The target is the ATP-cone domain of the transcriptional repressor NrdR from *Coxiella burnetii*.

Target sequence: PRIIKRDGRRSAFDEEKLRAGLLKALEKRPISTEQIETAVQRIIHKLRARGECEVSSQWLGELVMDELRALDEVAYVRFASVYRSFQDINA

Starting nanobody, numbered sequentially along the chain: QVQLVESGGGLVQAGGSLTLSCVASGRAFSSLAMGWFRQAPGKEREFVAAIFWIFDPTNYADSVKGRFTISRDDAKNTVYLQMNSLKPEETAVYYCAAAGPDGRGIGVEDMAYWGQGTQVTVSS

Computed backbone of the complex, before any changes:
Amino acid sequence: PRIIKRDGRRSAFDEEKLRAGLLKALEKRPISTEQIETAVQRIIHKLRARGECEVSSQWLGELVMDELRALDEVAYVRFASVYRSFQDINA
Amino acid sequence: QVQLVESGGGLVQAGGSLTLSCVASGRAFSSLAMGWFRQAPGKEREFVAAIFWIFDPTNYADSVKGRFTISRDDAKNTVYLQMNSLKPEETAVYYCAAAGPDGRGIGVEDMAYWGQGTQVTVSS
């Protein structure tokens, strides 16, 4: 599916980019690569189950945050804090 | 260790364009955000632009919106800053930066990793 960003731009979903980013968010946390891969597969499954050709980046970001919260609260808080710096798209 | 190497700076006439590149090496991927900052002589380092690691949302200083574009190429571990319609007051050393593990925003204080900088000079 394609990702519709808040400013209207579109990009293709990239599984490897998602995986790399979760690794970055969970660096130095006690989370195995197997746990991270399982989270990646759950996100992909939910994307496919939704059945839409386009999804919002906001919806996908919430999905990523849900998985991070389930894995590690510290990583979740950091991710959410930094991500909020990008939510205000100026006109 | 995280190392950031900028390139692409130089001399350009007002109204011209430059593309800056920042290649990240080592453990640069501990960062949720990367960005560009600049420091003119006698002034404090100021925010220019930042990009988030996933889905590439961006944020720009008001002074550069519509003229500068930040982007990234994850395969090359590189972040770019396309600068168009350059003004003489944008003459500065431009720094690539990456957020630290404890950084909670995209300000100077949130960046743990810095490049050595690349000089951009915009002549009138």

Every complex described here is a predicted structure, and every change in binding is a computational model's estimate from such structures, not a laboratory measurement.

## Step 1: Ser31Glu

Ser31Glu, in CDR1, is computed to be neutral, so the starting design remains the template. Ser31 makes only slight contact with the target's Lys24. Glu31 lies against that lysine more fully, though no salt bridge is modelled. Elsewhere, the binder's Ile54 loses its contact with the target's Phe79, while Arg72 no longer sits close to the like-charged Lys24. The acid's opposite charge should suit a lysine, but the lost hydrophobic contact at Ile54 may offset what it brings.

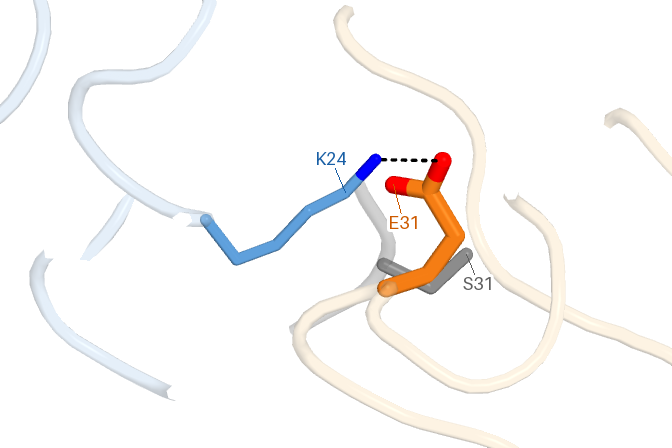
Close-up of Ser31Glu, with the old side chain in gray, the new one in orange and the target's Lys24 in blue. Each close-up shows one of several predicted models, with close polar atoms joined by dashes; the text goes by what most predictions agree on, which may be fewer bonds.

## Step 2: Phe52Met and Trp53Phe

This step makes two substitutions in CDR2, Phe52Met and Trp53Phe. Together they are computed to be favorable, and the double variant becomes the template. Met52 keeps all the neighbors of Phe52: the target's Phe79, Val82, Tyr83 and Phe86. The contacts change more at position 53. Trp53 rests on Gly21 and Phe79, whereas Phe53 gives up Phe79 and reaches Lys17, Ala20, Gly21 and Lys24, with a backbone hydrogen bond to Lys17. Leu32, Ile54 and Phe55 each gain a contact as well. A plausible reading is that the smaller aromatic ring fits more closely against this helical surface, but the pair is tested only together, so the gain cannot be assigned to either residue.

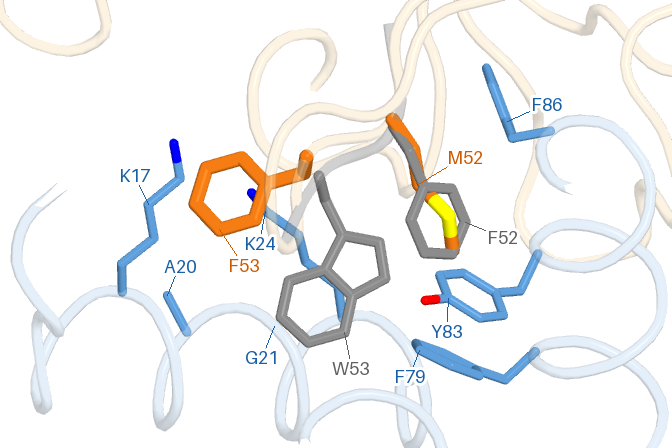
Close-up of Trp53Phe and Phe52Met, with the target's Lys17, Ala20, Gly21, Lys24, Phe79, Tyr83 and Phe86.

## Step 3: Leu32Glu

Leu32Glu, in CDR1, is computed to be neutral, and the template does not change. Leu32 touches the target's Lys24, Ala25, Phe79 and Val82, a largely hydrophobic set of neighbors. Glu32 gives up those contacts and forms a salt bridge with Arg78 instead. Arg104 of the binder also gains a backbone hydrogen bond to Ser81. The likely explanation is an even exchange, in which the attraction between opposite charges roughly pays for the lost hydrophobic packing.

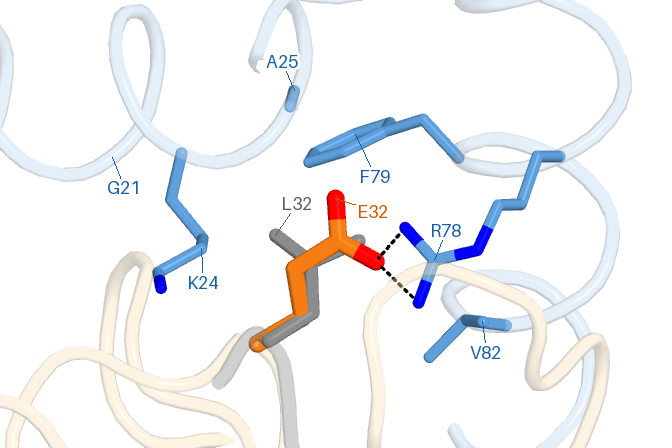
Close-up of Leu32Glu, with the target's Gly21, Lys24, Ala25, Arg78, Phe79 and Val82.

## Step 4: Ile106Leu

Ile106Leu, in CDR3, is computed to be neutral, leaving the template as it was. Both side chains rest on the target's Ser85 and Phe86, and no other contact changes. This is what one might expect of two hydrophobic side chains of equal size: the site appears to accept either branching pattern.

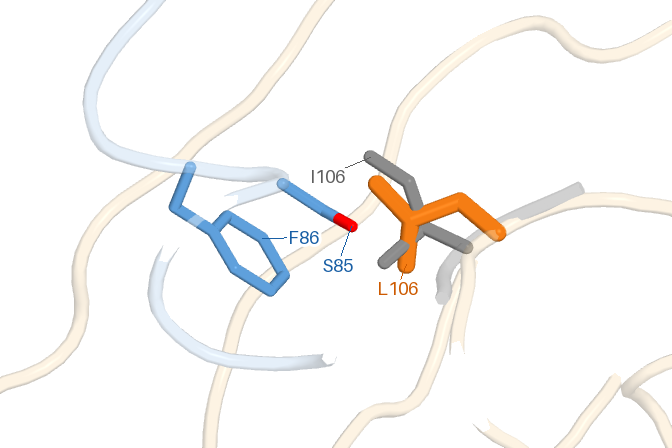
Close-up of Ile106Leu, with the target's Ser85 and Phe86.

## Step 5: Phe29Asn and Gly103Asp

Here Phe29Asn in CDR1 is combined with Gly103Asp in CDR3. The pair is computed to be unfavorable, and the template from Step 2 is kept. Phe29 only grazes the target's Lys24, while Asn29 makes a backbone hydrogen bond to it. Gly103 sits lightly near Arg78 and Val82, and Asp103 settles against Val82 without forming a salt bridge to Arg78. Phe53 also loses its contact with Lys17. One possible cause is the placing of a charged side chain against a hydrophobic valine, although the two substitutions are not separated.

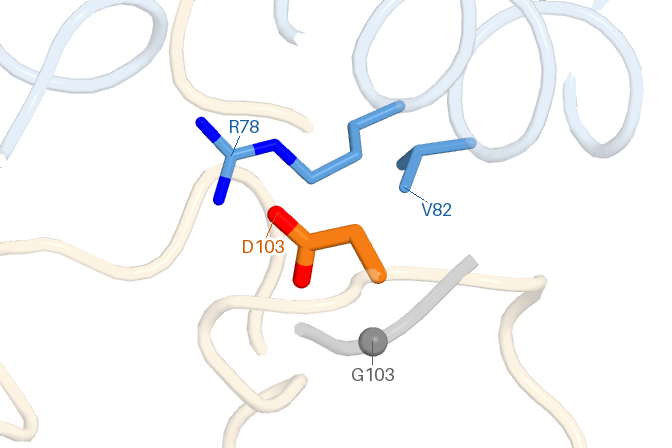
Close-up of Gly103Asp, with the target's Arg78 and Val82.

## Step 6: Leu32Pro and Ile54Val

Leu32Pro in CDR1 and Ile54Val in CDR2 are introduced together. The combination is computed to be strongly unfavorable, and the template stands. In the template, Leu32 covers the target's Lys24, Ala25, Phe79 and Val82, and Ile54 lies against Gly21 and Phe79. For the variant, the model does not settle on a reliable placement, so no new contacts can be read. Both replacements are smaller than the residues they displace, which may leave less hydrophobic surface to bury. How much each contributes is unknown.

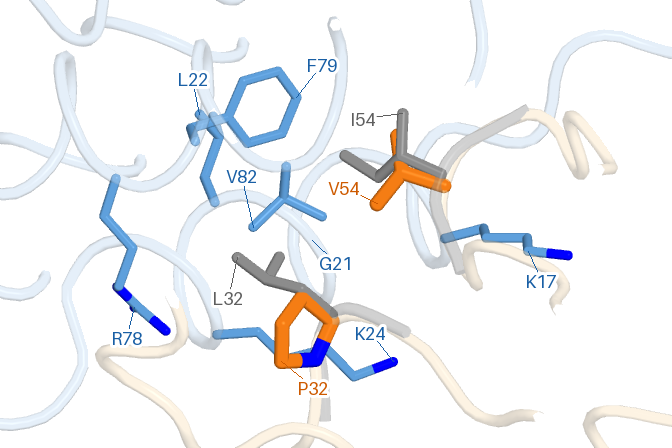
Close-up of Leu32Pro and Ile54Val, with the variant laid onto the earlier design's pose beside the target's Lys17, Gly21, Leu22, Lys24, Arg78, Phe79 and Val82.

## Step 7: Met52Leu, Ile54Val and Pro101Met

Three substitutions are made at once: Met52Leu and Ile54Val in CDR2, and Pro101Met in CDR3. As a set they are computed to be unfavorable, so the template is unchanged. Leu52 keeps the target's Phe79, Tyr83 and Phe86 but loses Val82. Val54 retains both of its neighbors, Gly21 and Phe79. At position 101, proline's backbone hydrogen bond to Arg78 gives way to side-chain contact from methionine. Leu32 also loses Val82, and Phe53 loses Lys17 and Ala20. The overall thinning of contacts may explain the result, which cannot be traced to any one of the three.

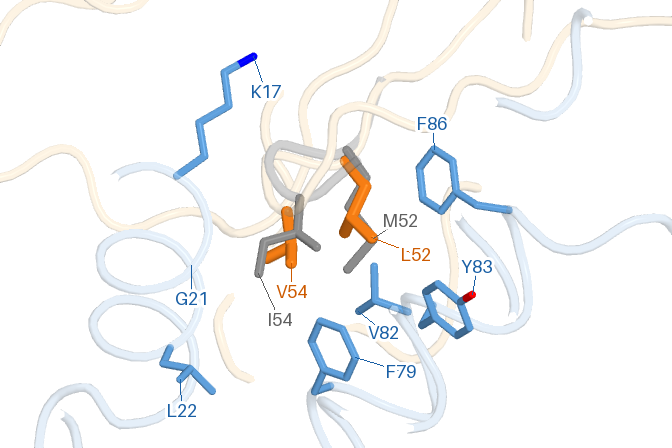
Close-up of Met52Leu and Ile54Val, with the target's Lys17, Gly21, Leu22, Phe79, Val82, Tyr83 and Phe86.

## Step 8: Ala50Gly, Gly105Tyr and Ile106Phe

This step joins Ala50Gly in CDR2 to Gly105Tyr and Ile106Phe in CDR3. The triple variant is computed to be unfavorable, and the template is retained. Ala50 rests on the target's Phe86, a contact that nearly vanishes with glycine. Tyr105, despite its size, touches Ser81, Val82 and Ser85 only lightly. Phe106 keeps Phe86 but loses Ser85. Asp102 does gain a salt bridge with Arg78, yet Leu32 loses Val82 and Phe55 loses Ser57. The bulkier CDR3 side chains seem to add little useful contact, perhaps because there is not enough room for them, but the three effects remain entangled.

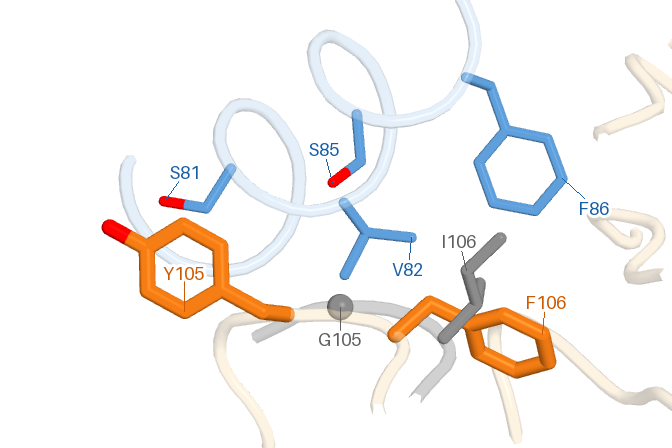
Close-up of Ile106Phe and Gly105Tyr, with the target's Ser81, Val82, Ser85 and Phe86.

## Step 9: Asp102Gly

Asp102Gly, in CDR3, is computed to be neutral, and the template carries on unaltered. Asp102 lies near the target's Arg78 but forms no salt bridge with it in the template, and Gly102 sits just as lightly against the same residue. With no modelled ionic contact to lose, removing the charge probably costs little.

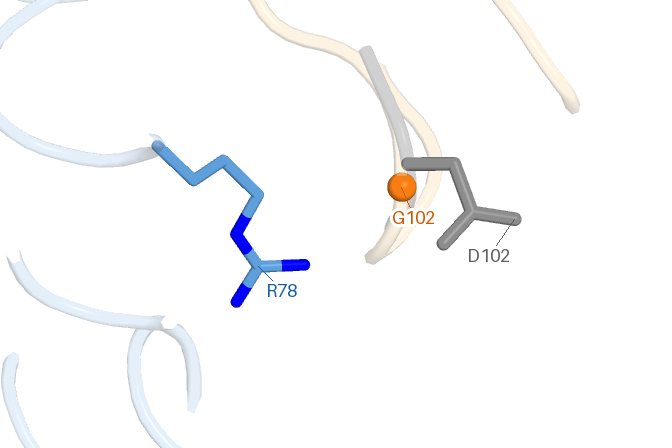
Close-up of Asp102Gly, with the target's Arg78.

## Step 10: Ile54Met, Phe55Leu and Ala99Leu

The substitutions are Ile54Met and Phe55Leu in CDR2 and Ala99Leu in CDR3. Together they are computed to be favorable, and the triple variant becomes the new template. Met54 keeps the target's Gly21 and Phe79 and adds Val64. Leu55 holds on to Leu60 and Gly61 and gains Tyr83, while giving up Ile3, Ser57 and Val64. Ala99 has no steady contact with the target, whereas Leu99 reaches Val82. Phe29 and Arg104 gain backbone hydrogen bonds to Lys24 and Ser81, and Pro57 gains Tyr83. Against this, Leu32 loses Val82 and Ala33 loses Phe86. A reasonable inference is that the longer side chains at 54 and 99 bury more hydrophobic surface, though no single substitution can be credited.

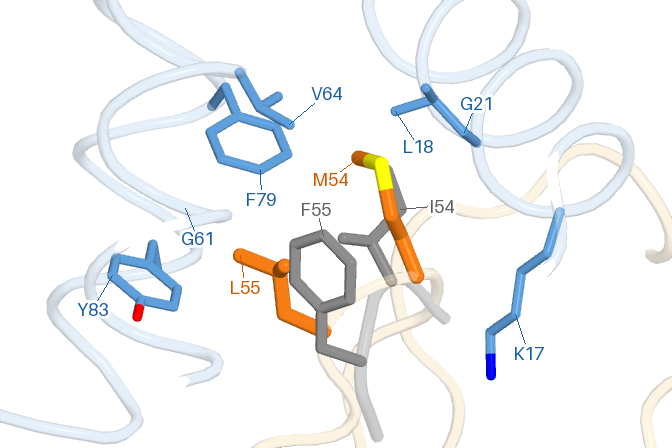
Close-up of Phe55Leu and Ile54Met, with the target's Lys17, Leu18, Gly21, Gly61, Val64, Phe79 and Tyr83.

## Step 11: Leu32Glu

Leu32Glu, the CDR1 substitution of Step 3, is made again on the new template. This time it is computed to be favorable, and it is carried forward. Leu32 now contacts the target's Lys24, Ala25 and Phe79, having already lost Val82. Glu32 keeps its contact with Lys24 and forms a salt bridge with Arg78. In addition, Arg27 forms a salt bridge with the target's Glu27, and Met54 reaches Leu22. The different outcome may reflect a smaller hydrophobic sacrifice: on this template the leucine has less to lose, and the acid still gains a partner of opposite charge.

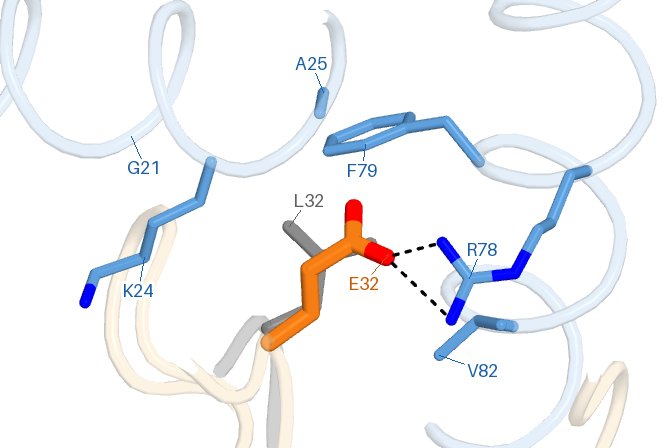
Close-up of Leu32Glu on the newer template, with the target's Gly21, Lys24, Ala25, Arg78, Phe79 and Val82.

## Step 12: Phe29Leu

Phe29Leu, in CDR1, is computed to be favorable and joins the template. The residue's own contact does not change, since phenylalanine and leucine both make a backbone hydrogen bond to the target's Lys24. The one gain is next door, where Ser30 forms a hydrogen bond with the target's Glu27. Beyond that, the contacts do not show why leucine should be preferred.

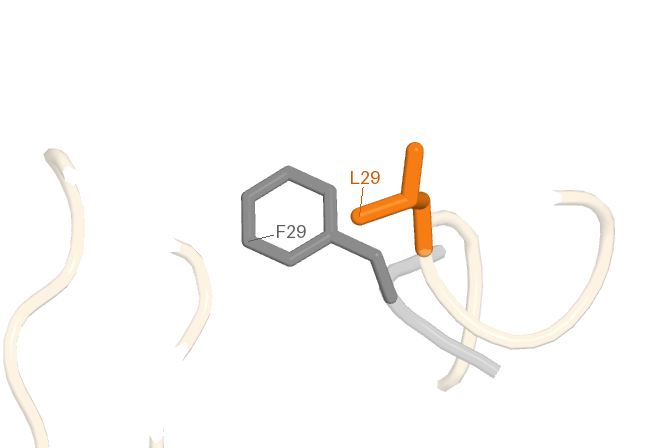
Close-up of Phe29Leu, where no target residue is close enough to be drawn.

## Step 13: Pro57Tyr

Pro57Tyr, in CDR2, is computed to be strongly unfavorable, and the template from Step 12 is kept. A count of contacts would suggest otherwise. Pro57 rests on the target's Tyr83 and Phe86; Tyr57 keeps both, adds Arg6 and forms a side-chain hydrogen bond to the backbone of Gln58. Leu55 and Asn59 gain contacts with Gly61 and Ile89. The losses are Met52's contact with Val82 and Asp56's backbone hydrogen bond to Arg9. Tyrosine is much larger than proline, so its bulk may disturb this part of the loop, but the contacts alone do not account for so large a penalty.

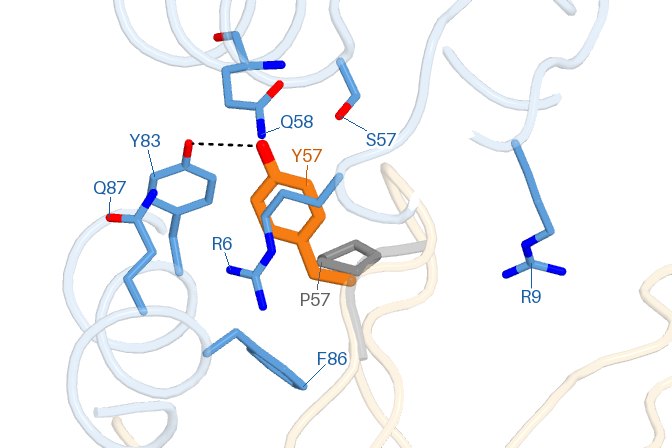
Close-up of Pro57Tyr, with the target's Arg6, Arg9, Ser57, Gln58, Tyr83, Phe86 and Gln87.

## Step 14: Met52Phe, Phe53Trp and Leu99Ala

Met52Phe and Phe53Trp in CDR2 are combined with Leu99Ala in CDR3, returning all three positions to their starting residues. The set is computed to be strongly unfavorable, and the template holds. Phe52 touches the same four target residues as Met52. Trp53, however, exchanges Lys17, Ala20, Gly21 and Lys24 for Gly21 and Phe79, and Ala99 abandons Val82. Leu29 loses its backbone hydrogen bond to Lys24, Glu32 its contact with Lys24, and Met54 its contact with Gly21. Only Ala33 and Leu55 gain, reaching Phe86 and Ser57. The loss of hydrophobic reach at 99 may contribute, but the three changes are not isolated.

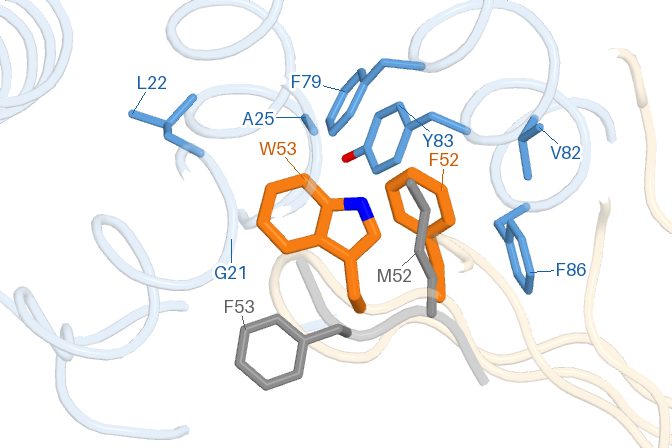
Close-up of Met52Phe and Phe53Trp, with the target's Gly21, Leu22, Ala25, Phe79, Val82, Tyr83 and Phe86.

## Step 15: Ser31Asp, Leu55Val and Pro57Leu

This step places Ser31Asp in CDR1 alongside Leu55Val and Pro57Leu in CDR2. The combination is computed to be strongly unfavorable, so the template is not replaced. Asp31 gains a salt bridge with the target's Lys24, but the surrounding CDR1 contacts suffer: Leu29 loses its backbone hydrogen bond to Lys24, Ser30 its hydrogen bond to Glu27, and Glu32 its contact with Lys24. Arg27 now sits near the like-charged Lys24. In CDR2, Val55 keeps Leu60 but loses Tyr83, while Leu57 retains both neighbors of Pro57. The new salt bridge evidently does not compensate, perhaps because it comes at the expense of other contacts with the same lysine.

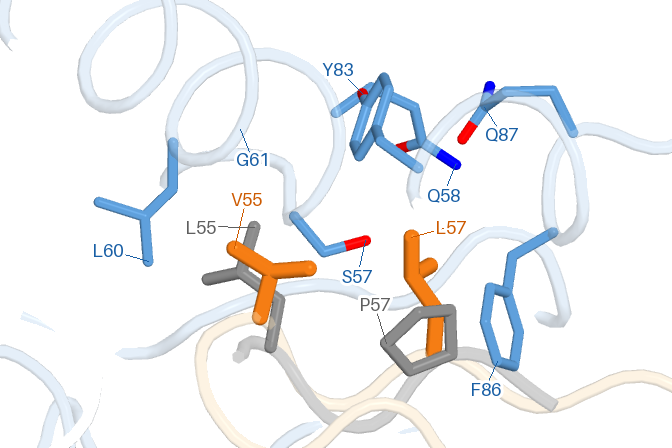
Close-up of Leu55Val and Pro57Leu, with the target's Ser57, Gln58, Leu60, Gly61, Tyr83, Phe86 and Gln87.

## Step 16: Leu55Arg, Asp56Ser and Asn59Asp

All three substitutions, Leu55Arg, Asp56Ser and Asn59Asp, fall in CDR2. Together they are computed to be strongly unfavorable, and the template is again retained. In the template, Leu55 lies on the target's Leu60 and Tyr83. Asp56 forms salt bridges with Lys5 and Lys17 and a backbone hydrogen bond to Arg9. Asn59 contacts Phe86 and hydrogen-bonds to Asn90 and, through its side chain, to the backbone of Ser85. The variant has no dependable predicted placement, so the fate of these contacts is unknown. Removing the negative charge that faces two lysines is a likely handicap, though its share of the effect cannot be determined.

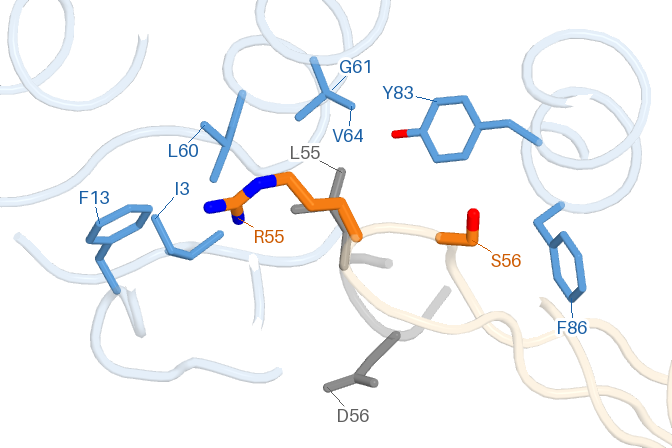
Close-up of Leu55Arg and Asp56Ser, with the variant laid onto the earlier design's pose beside the target's Ile3, Phe13, Leu60, Gly61, Val64, Tyr83 and Phe86.

## Step 17: Leu99His and Gly105Ser

Leu99His and Gly105Ser, both in CDR3, are tested as a pair. They are computed to be unfavorable, and the template is left as it stands. His99 still touches the target's Val82, and Ser105 gains a hydrogen bond with Ser85. Ala33 regains Phe86, and Arg104 adds contacts with Arg78 and Ser81. In return, Glu32 loses Lys24 and Pro101 loses Lys28. Histidine is more polar than leucine and may suit the valine less well, but the pairing leaves this unproven.

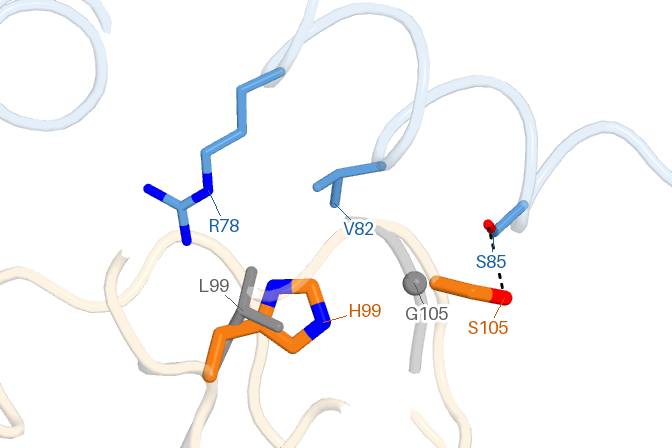
Close-up of Leu99His and Gly105Ser, with the target's Arg78, Val82 and Ser85.

## The final design

The best design is the template reached at Step 12. Relative to the starting nanobody it carries Phe29Leu, Leu32Glu, Phe52Met, Trp53Phe, Ile54Met, Phe55Leu and Ala99Leu, and the whole set is computed to be strongly favorable.

Final design: QVQLVESGGGLVQAGGSLTLSCVASGRALSSEAMGWFRQAPGKEREFVAAIMFMLDPTNYADSVKGRFTISRDDAKNTVYLQMNSLKPEETAVYYCAALGPDGRGIGVEDMAYWGQGTQVTVSS

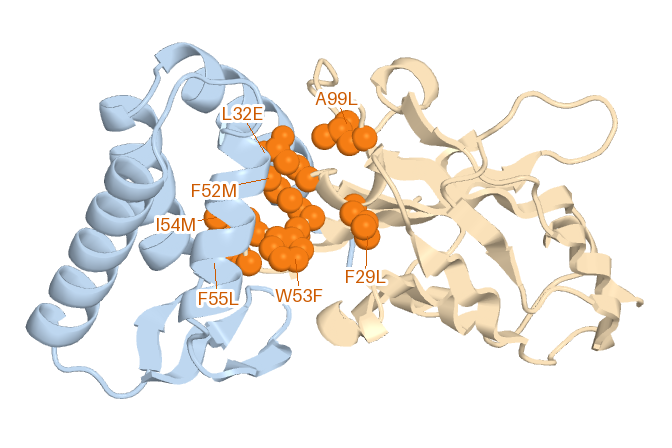
The whole final complex, with the target in pale blue, the binder in pale orange and the side chains that differ from the start as orange spheres.

## What this target wants from a binder

The predictions favor a hydrophobic CDR2 ridge flanked by acidic residues. Met52, Phe53, Met54 and Leu55 cover a surface formed by the target's Gly21, Leu60, Val64, Phe79, Val82, Tyr83 and Phe86, together with the flank of Lys17. Flexible or moderately sized hydrophobic side chains appear in the favorable combinations here. Valine at 54 or 55 and arginine at 55 occur only in unfavorable ones, always with other changes.

Around this ridge the target is rich in positive charge, which suits acids that have a defined partner. Asp56 faces Lys5 and Lys17, Asp74 also pairs with Lys17, and Glu32 pairs with Arg78. Glu32 is the best-isolated case, yet its benefit depends on the template: neutral at first, favorable later. An added acid is not a gain in itself. Glu31 is neutral, and Asp31 and Asp103 appear only in unfavorable combinations.

Position 57 is best left as proline. Tyrosine alone is strongly unfavorable there despite its extra contacts, and leucine fares no better in company. Position 29 favors leucine over phenylalanine, for reasons the contacts leave mostly open.

In CDR3, a hydrophobic residue at 99 seems useful against Val82, and isoleucine or leucine serves equally well at 106 against Ser85 and Phe86. Position 102 tolerates glycine. Bulk at 105 and 106 is best treated with caution, as is replacing Pro101, whose backbone bonds to Arg78, although these changes are never tested alone. The broader lesson is that new contacts do not guarantee a better predicted interface, especially when they displace those already in place.